# Mutating a nanobody against a Thermus DUF5615 protein

The target is a DUF5615 domain-containing protein from Thermus.

Target sequence: MKILVDMNLSPRWPKVLREAGHEAIWWKEVGAINAPDQALFAWAKEHGYIVLTADLDFPHLLALTGENGPSVLLLRLAYPEPPEATPWVLAALTTHKETLEKGAIAVIGPEKTRLRLLPLR

Starting nanobody, numbered sequentially along the chain rather than by an antibody scheme: QVQLVESGGALVQPGGSLRLSCAASGFTSSILFVRWYRQAPGKEREWVAGIEISTGSTSYEDSVEGRFTISRDDARNTVYLQMNSLKPEDTAVYYCAALAIDEDGDILQYWGQGTQVTVSS

All structures and effects on binding here are computed predictions, not measurements.

## Ser54 to Asp

Changing binder Ser54 to Asp is predicted to neither help nor hurt binding. Neither side chain makes a lasting contact with the target from this CDR2 position, which probably explains why the added charge matters little. Elsewhere, binder Leu32 settles against target Ala91, with no net benefit. The mutation is not kept.

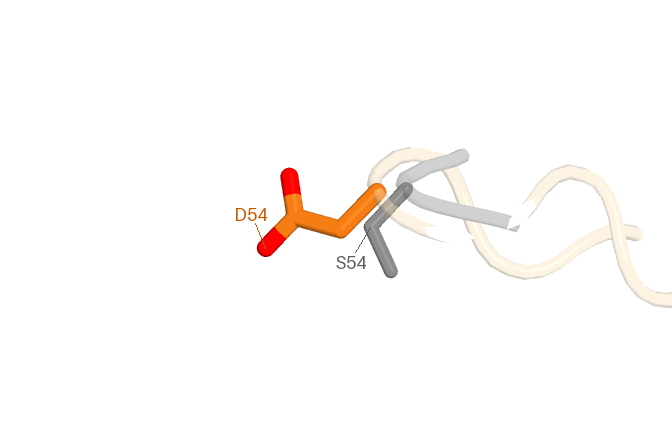
Ser54 to Asp, with the old side chain gray and the new one orange; target residues, blue in the close-ups, are too distant to appear here. The close-ups each come from a single predicted structure, whose polar contacts are dashed; the description keeps to bonds found in a majority of the models.

## Phe33 to Gly and Leu99 to Asn

With Phe33 to Gly and Leu99 to Asn, the modelled interaction is undermined. Binder Phe33 in CDR1 rests on target Pro87, and binder Leu99 in CDR3 lies against target Pro87 and Trp88. The mutant cannot be placed reliably on the target. Glycine has no side chain and asparagine is polar, so the pair probably strips nonpolar cover from this helix, though their effects cannot be separated. Both are dropped.

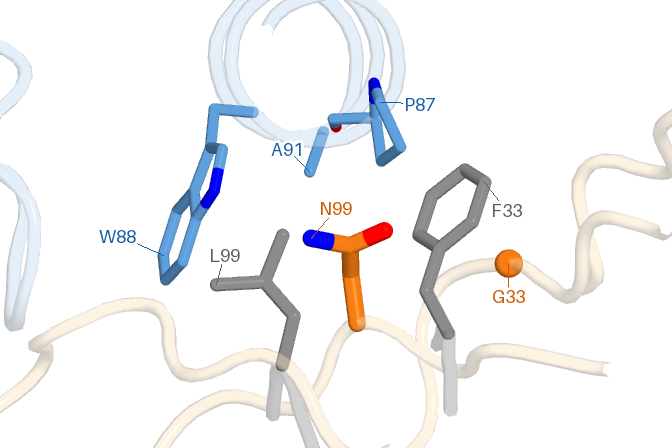
Phe33 to Gly and Leu99 to Asn, beside target Pro87, Trp88 and Ala91.

## Leu32 to Tyr and Leu108 to Phe

The binder with Leu32 to Tyr and Leu108 to Phe is expected to bind less avidly than the best design so far. Its Leu32 in CDR1 only grazes target Ala91 and Thr95, while its Leu108 in CDR3 leans on target Lys112. With aromatic rings at both positions, the binding arrangement becomes uncertain. Either ring may be too bulky, and both leucines stay.

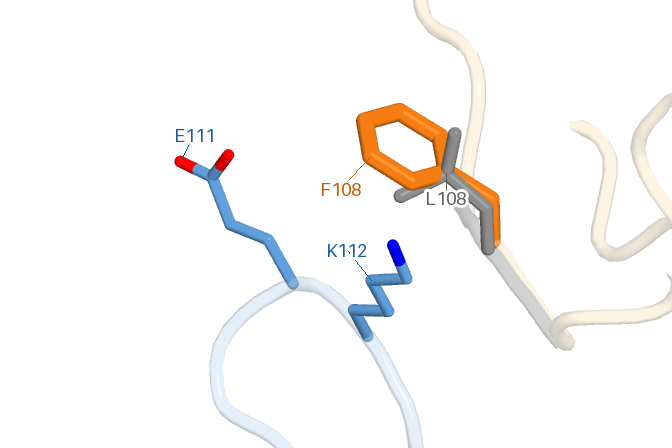
Leu108 to Phe, with target Glu111 and Lys112.

## Phe33 to Ile

Under Phe33 to Ile, predicted binding is impaired. The binder gives up the ring that lies on target Pro87, and no dependable complex emerges. Aromatic faces stack well against proline, so this position seems to need more than a hydrophobic side chain alone. Phe33 is retained.

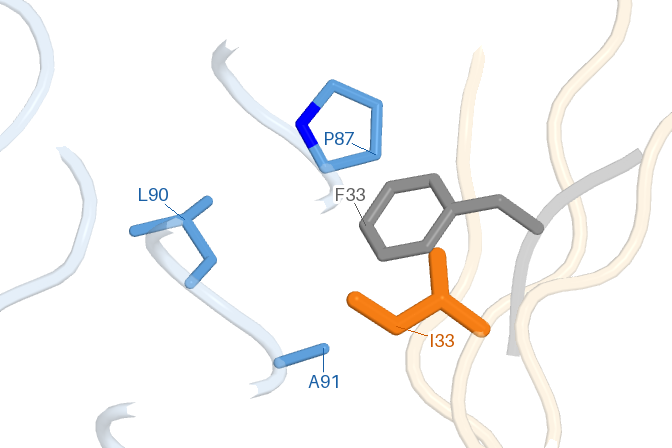
Phe33 to Ile, near target Pro87, Leu90 and Ala91.

## Ile101 to Asp

The Ile101 to Asp mutant performs worse in the prediction than the best design so far. Binder Ile101, in CDR3, sits against Thr95 on a target helix, whereas the mutant has no well-defined placement. Aspartate is costly to pull away from water and is probably a poor substitute in a packing contact. It is set aside.

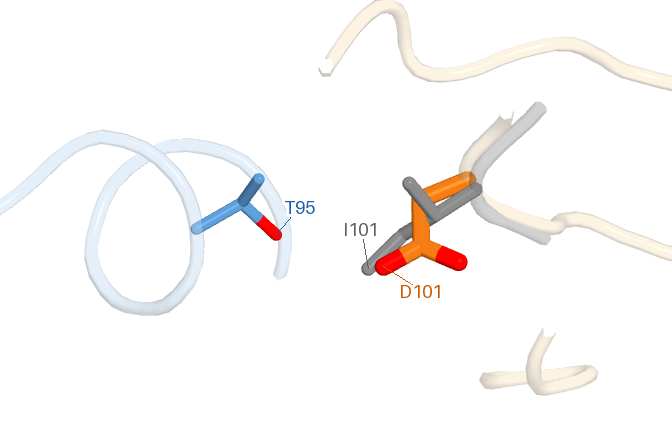
Ile101 to Asp, next to target Thr95.

## Asp106 to Glu

Evaluated computationally, Asp106 to Glu helps binding. In CDR3, binder Asp106 both touches target Lys112 and forms a salt bridge with it. Glutamate, one methylene longer, keeps the packing but shows no salt bridge in this structure, and binder Ser59 comes into contact with target Pro83. The extra reach may let the nanobody sit more comfortably, although the contacts do not clearly explain the gain. Glu106 is carried forward.

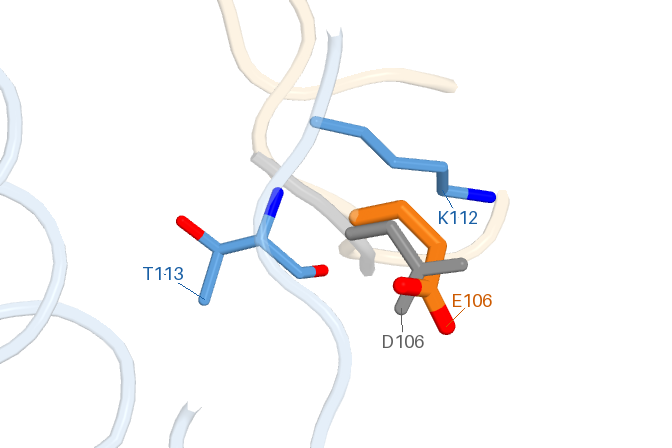
Asp106 to Glu, with target Lys112 and Thr113.

## Gly105 to Leu

Gly105 to Leu severely undermines the predicted interaction. Binder Gly105, in CDR3, just brushes target Thr95 and His96, and with leucine there the nanobody finds no convincing position. Glycine fits tight spaces and allows backbone angles that other residues resist, so leucine may crowd the helix or distort the loop. The glycine stays.

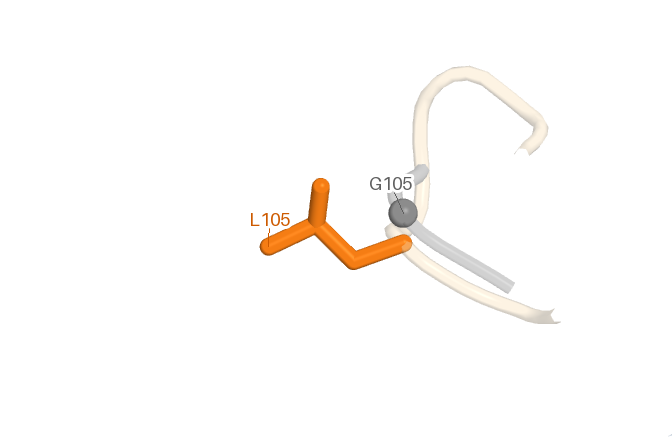
Gly105 to Leu, with no target residue near enough to be drawn.

## Leu32 to Met

The binder with Leu32 to Met is expected to bind more avidly than the best design so far. Its Leu32 hardly reaches target Ala91, but methionine packs against it, and the neighbouring binder Phe33 gains a contact with target Leu90. A longer, unbranched side chain plausibly follows the helix surface more closely. Met32 is kept.

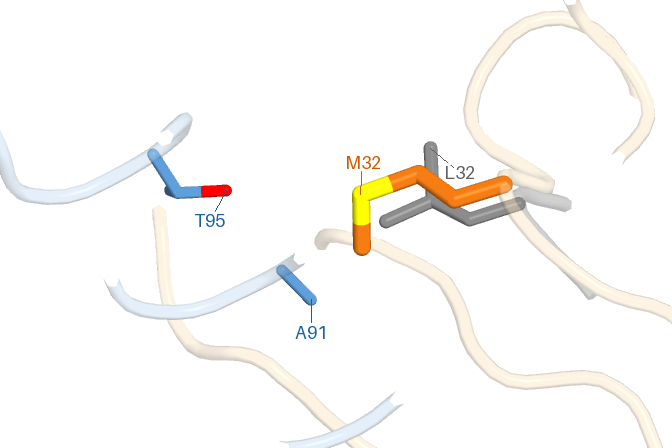
Leu32 to Met, facing target Ala91 and Thr95.

## Ile101 to Tyr and Ile107 to Asp

Under Ile101 to Tyr and Ile107 to Asp, computed binding is greatly impaired. Binder Ile101 contacts target Thr95. Binder Ile107, also in CDR3, nestles among target Trp88, Ala91, Ala92, Thr95 and Thr113, and shares a backbone hydrogen bond with Thr113. The mutant yields no trustworthy complex. A charge in that largely nonpolar pocket is a likely cause, but the tyrosine may contribute. Neither mutation is kept.

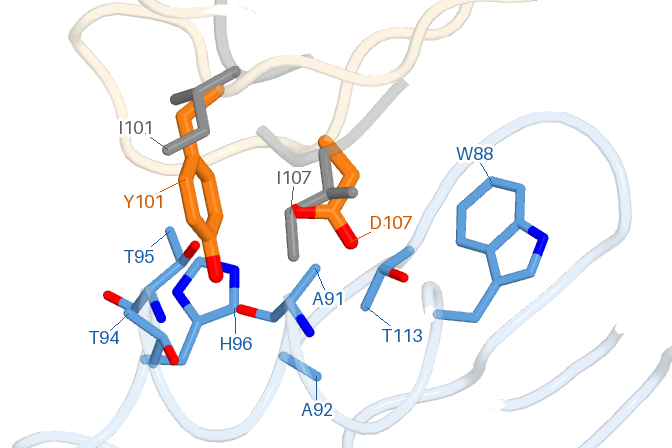
Ile101 to Tyr and Ile107 to Asp, overlaid on the earlier design's pose, with target residues including Trp88, Ala91, Thr95 and Thr113.

## Thr28 to Val and Ile101 to Leu

The mutant combining Thr28 to Val and Ile101 to Leu is predicted to outperform the best design so far. Binder position 28, in CDR1, has no stable target contact before or after, and binder Leu101 touches target Thr95 more lightly than isoleucine does. The contacts do not account for the improvement, and neither mutation can be credited alone. Both are carried forward.

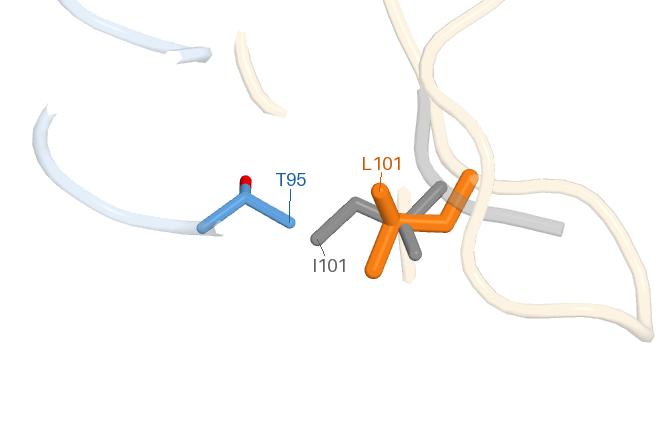
Ile101 to Leu, beside target Thr95.

## Met32 to Ile and Gln109 to Leu

Modelled together, Met32 to Ile and Gln109 to Leu hurt binding badly. Binder Met32 rests on target Ala91, while binder Gln109 in CDR3 lies against target Trp88 and makes a backbone hydrogen bond with target Glu111. How the mutant would dock is unclear. Leucine could in principle keep that backbone bond, so altered side-chain shape at either site, or the loss of glutamine's amide, may be responsible. Both are discarded.

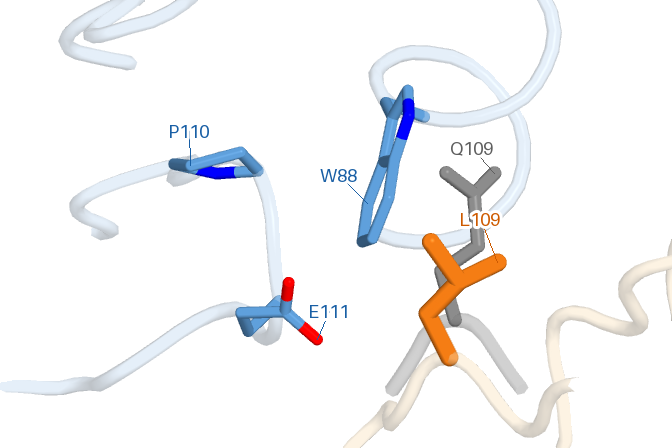
Gln109 to Leu, with target Trp88, Pro110 and Glu111.

## Ile107 to Leu

Due to Ile107 to Leu, the computed interaction is sharply weakened. Leucine still meets target Trp88, Ala91, Ala92 and Thr113 and keeps the backbone hydrogen bond, but loses target Thr95. New contacts from binder Met32 to target Thr94 and from binder Leu99 to target Ala91 do not compensate. Since the two side chains are isomers, shape seems to be the issue: isoleucine branches at the beta carbon, next to the backbone, and leucine one carbon farther out. Ile107 stays.

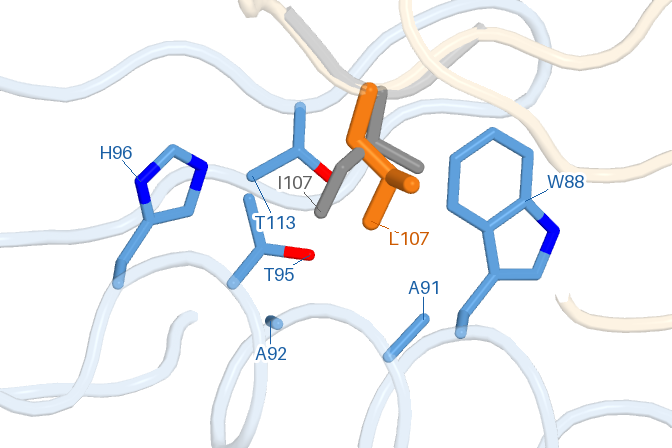
Ile107 to Leu, among target Trp88, Ala91, Ala92, Thr95, His96 and Thr113.

## Arg35 to Val and Ile107 to Trp

The binder with Arg35 to Val and Ile107 to Trp is expected to bind far less avidly than the best design so far. Its Arg35, in CDR1, donates a hydrogen bond to the backbone of target Glu84, which a valine side chain cannot do. Tryptophan may also overfill the pocket between target Trp88 and Thr113. Either could explain why the mutant lacks a credible binding mode, and neither is adopted.

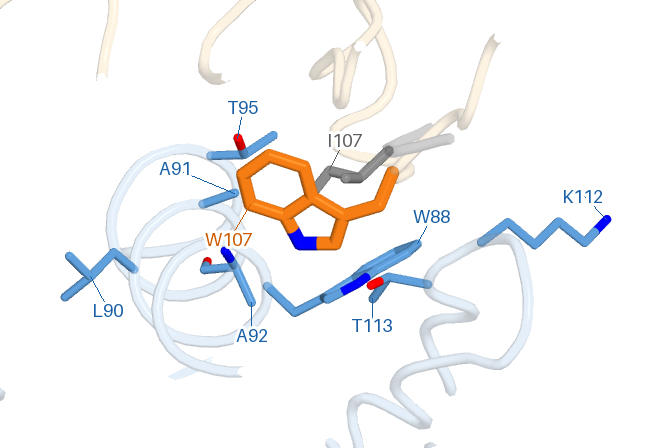
Ile107 to Trp, overlaid on the earlier design's pose, with target residues including Trp88, Ala91, Thr95 and Thr113.

## Phe33 to Met and Ser59 to Trp

Predicted binding under Phe33 to Met and Ser59 to Trp is heavily impaired. Binder Phe33 now covers target Pro87 and Leu90, and binder Ser59 in CDR2 touches target Pro83. The mutant's placement is unreliable. Losing a flat ring at one site and adding a large one at the other could each disturb the fit, so the cause stays open. Both are dropped.

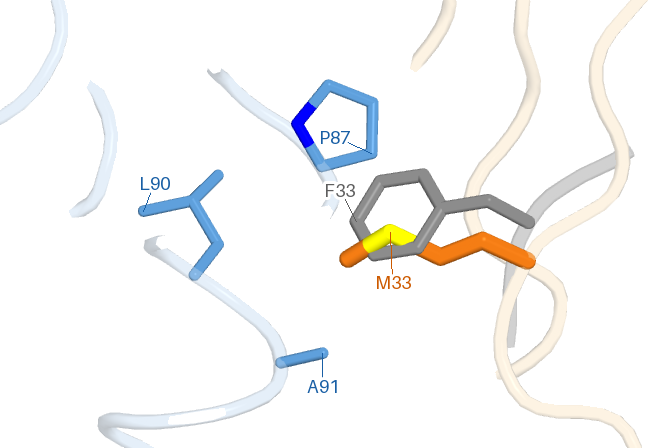
Phe33 to Met, near target Pro87, Leu90 and Ala91.

## Ser59 to Phe

Against the target, the Ser59 to Phe mutant is predicted to perform worse than the best design so far. Phenylalanine contacts target Pro83, as serine does. However, the salt bridge from binder Glu106 to target Lys112, present in the best design at this stage, disappears. The larger side chain may nudge the nanobody enough to affect CDR3. Ser59 remains.

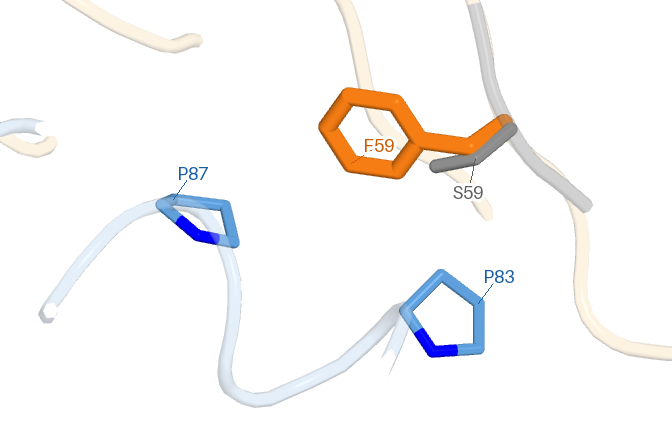
Ser59 to Phe, with target Pro83 and Pro87.

## Ile107 to His

In the computed evaluation, Ile107 to His hurts binding greatly. Binder Ile107 fills the space between the target's helix and its strand at Thr113, and with histidine no clear docking arrangement is found. A flat, polar ring probably matches neither the shape nor the chemistry of this pocket. The mutation is not kept.

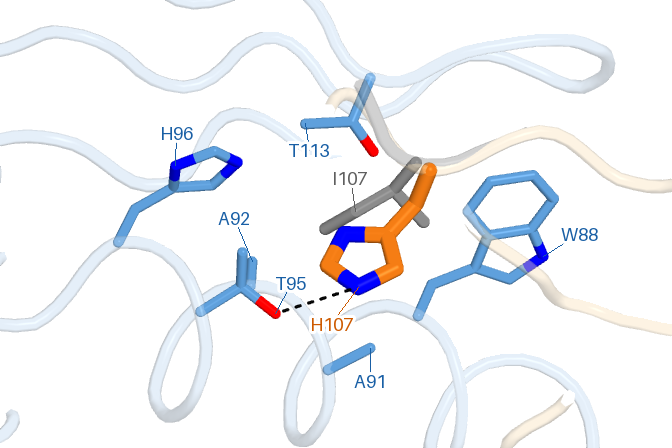
Ile107 to His, among target Trp88, Ala91, Ala92, Thr95, His96 and Thr113.

## Ile107 to Val and Leu108 to Ala

With Ile107 to Val and Leu108 to Ala, the modelled interaction is reinforced. Binder Val107 no longer packs against target Ala92 or Thr113, but retains Trp88, Ala91, Thr95 and the backbone hydrogen bond to Thr113. Where binder Leu108 leans on target Lys112, alanine only skims target Trp88, Glu111 and Lys112.

Meanwhile, binder Asp102 gains a salt bridge with target Lys112, and binder Leu101 closes onto target Thr95. Valine preserves beta branching, and the smaller pair may let CDR3 settle better, though neither mutation is tested alone. Both are kept.

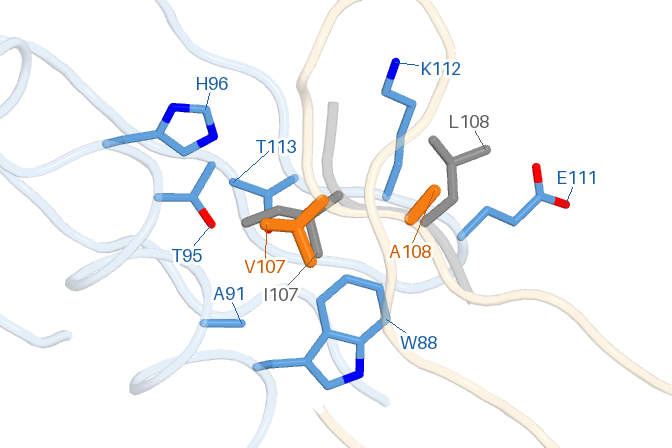
Ile107 to Val and Leu108 to Ala, with target residues including Trp88, Ala91, Thr95, Lys112 and Thr113.

## The resulting design

The best design overall carries Thr28 to Val, Leu32 to Met, Ile101 to Leu, Asp106 to Glu, Ile107 to Val and Leu108 to Ala. It is predicted to bind far better than the start, with a confidently modelled interface.

Final sequence: QVQLVESGGALVQPGGSLRLSCAASGFVSSIMFVRWYRQAPGKEREWVAGIEISTGSTSYEDSVEGRFTISRDDARNTVYLQMNSLKPEDTAVYYCAALALDEDGEVAQYWGQGTQVTVSS

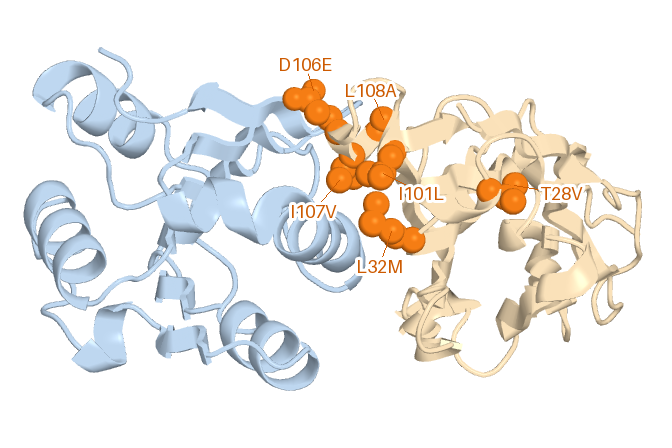
The whole final complex, with the target pale blue, the binder pale orange and the side chains that differ from the start as orange spheres.

## What this target wants from a binder

The predictions favor a compact, nonpolar, beta-branched residue at binder position 107, against target Trp88, Ala91 and Thr95. Isoleucine serves, as does valine paired with Ala108. The backbones of binder Val107 and Gln109 hydrogen-bond to target Thr113 and Glu111 respectively, while the binder's acidic Asp102 and Glu106 pair with target Lys112.

Along the target helix from Pro87 to Thr95, they favor hydrophobic cover from the binder: aromatic Phe33, flexible Met32, and aliphatic residues at 99 and 101. Nearby, binder Arg35 bonds to the backbone of target Glu84. In the binder's framework, Trp47 rests on target Pro83 and Glu84, and Glu44 hydrogen-bonds to target Tyr79.

In the binder, the predictions argue against leucine or histidine at 107, isoleucine at 33, aspartate at 101, and bulky replacements for Gly105 or Ser59. Aspartate and tryptophan at 107 also look unfavorable, although each appears only alongside another mutation. Throughout, a side chain's fit seems to matter more than its size or hydrophobicity alone.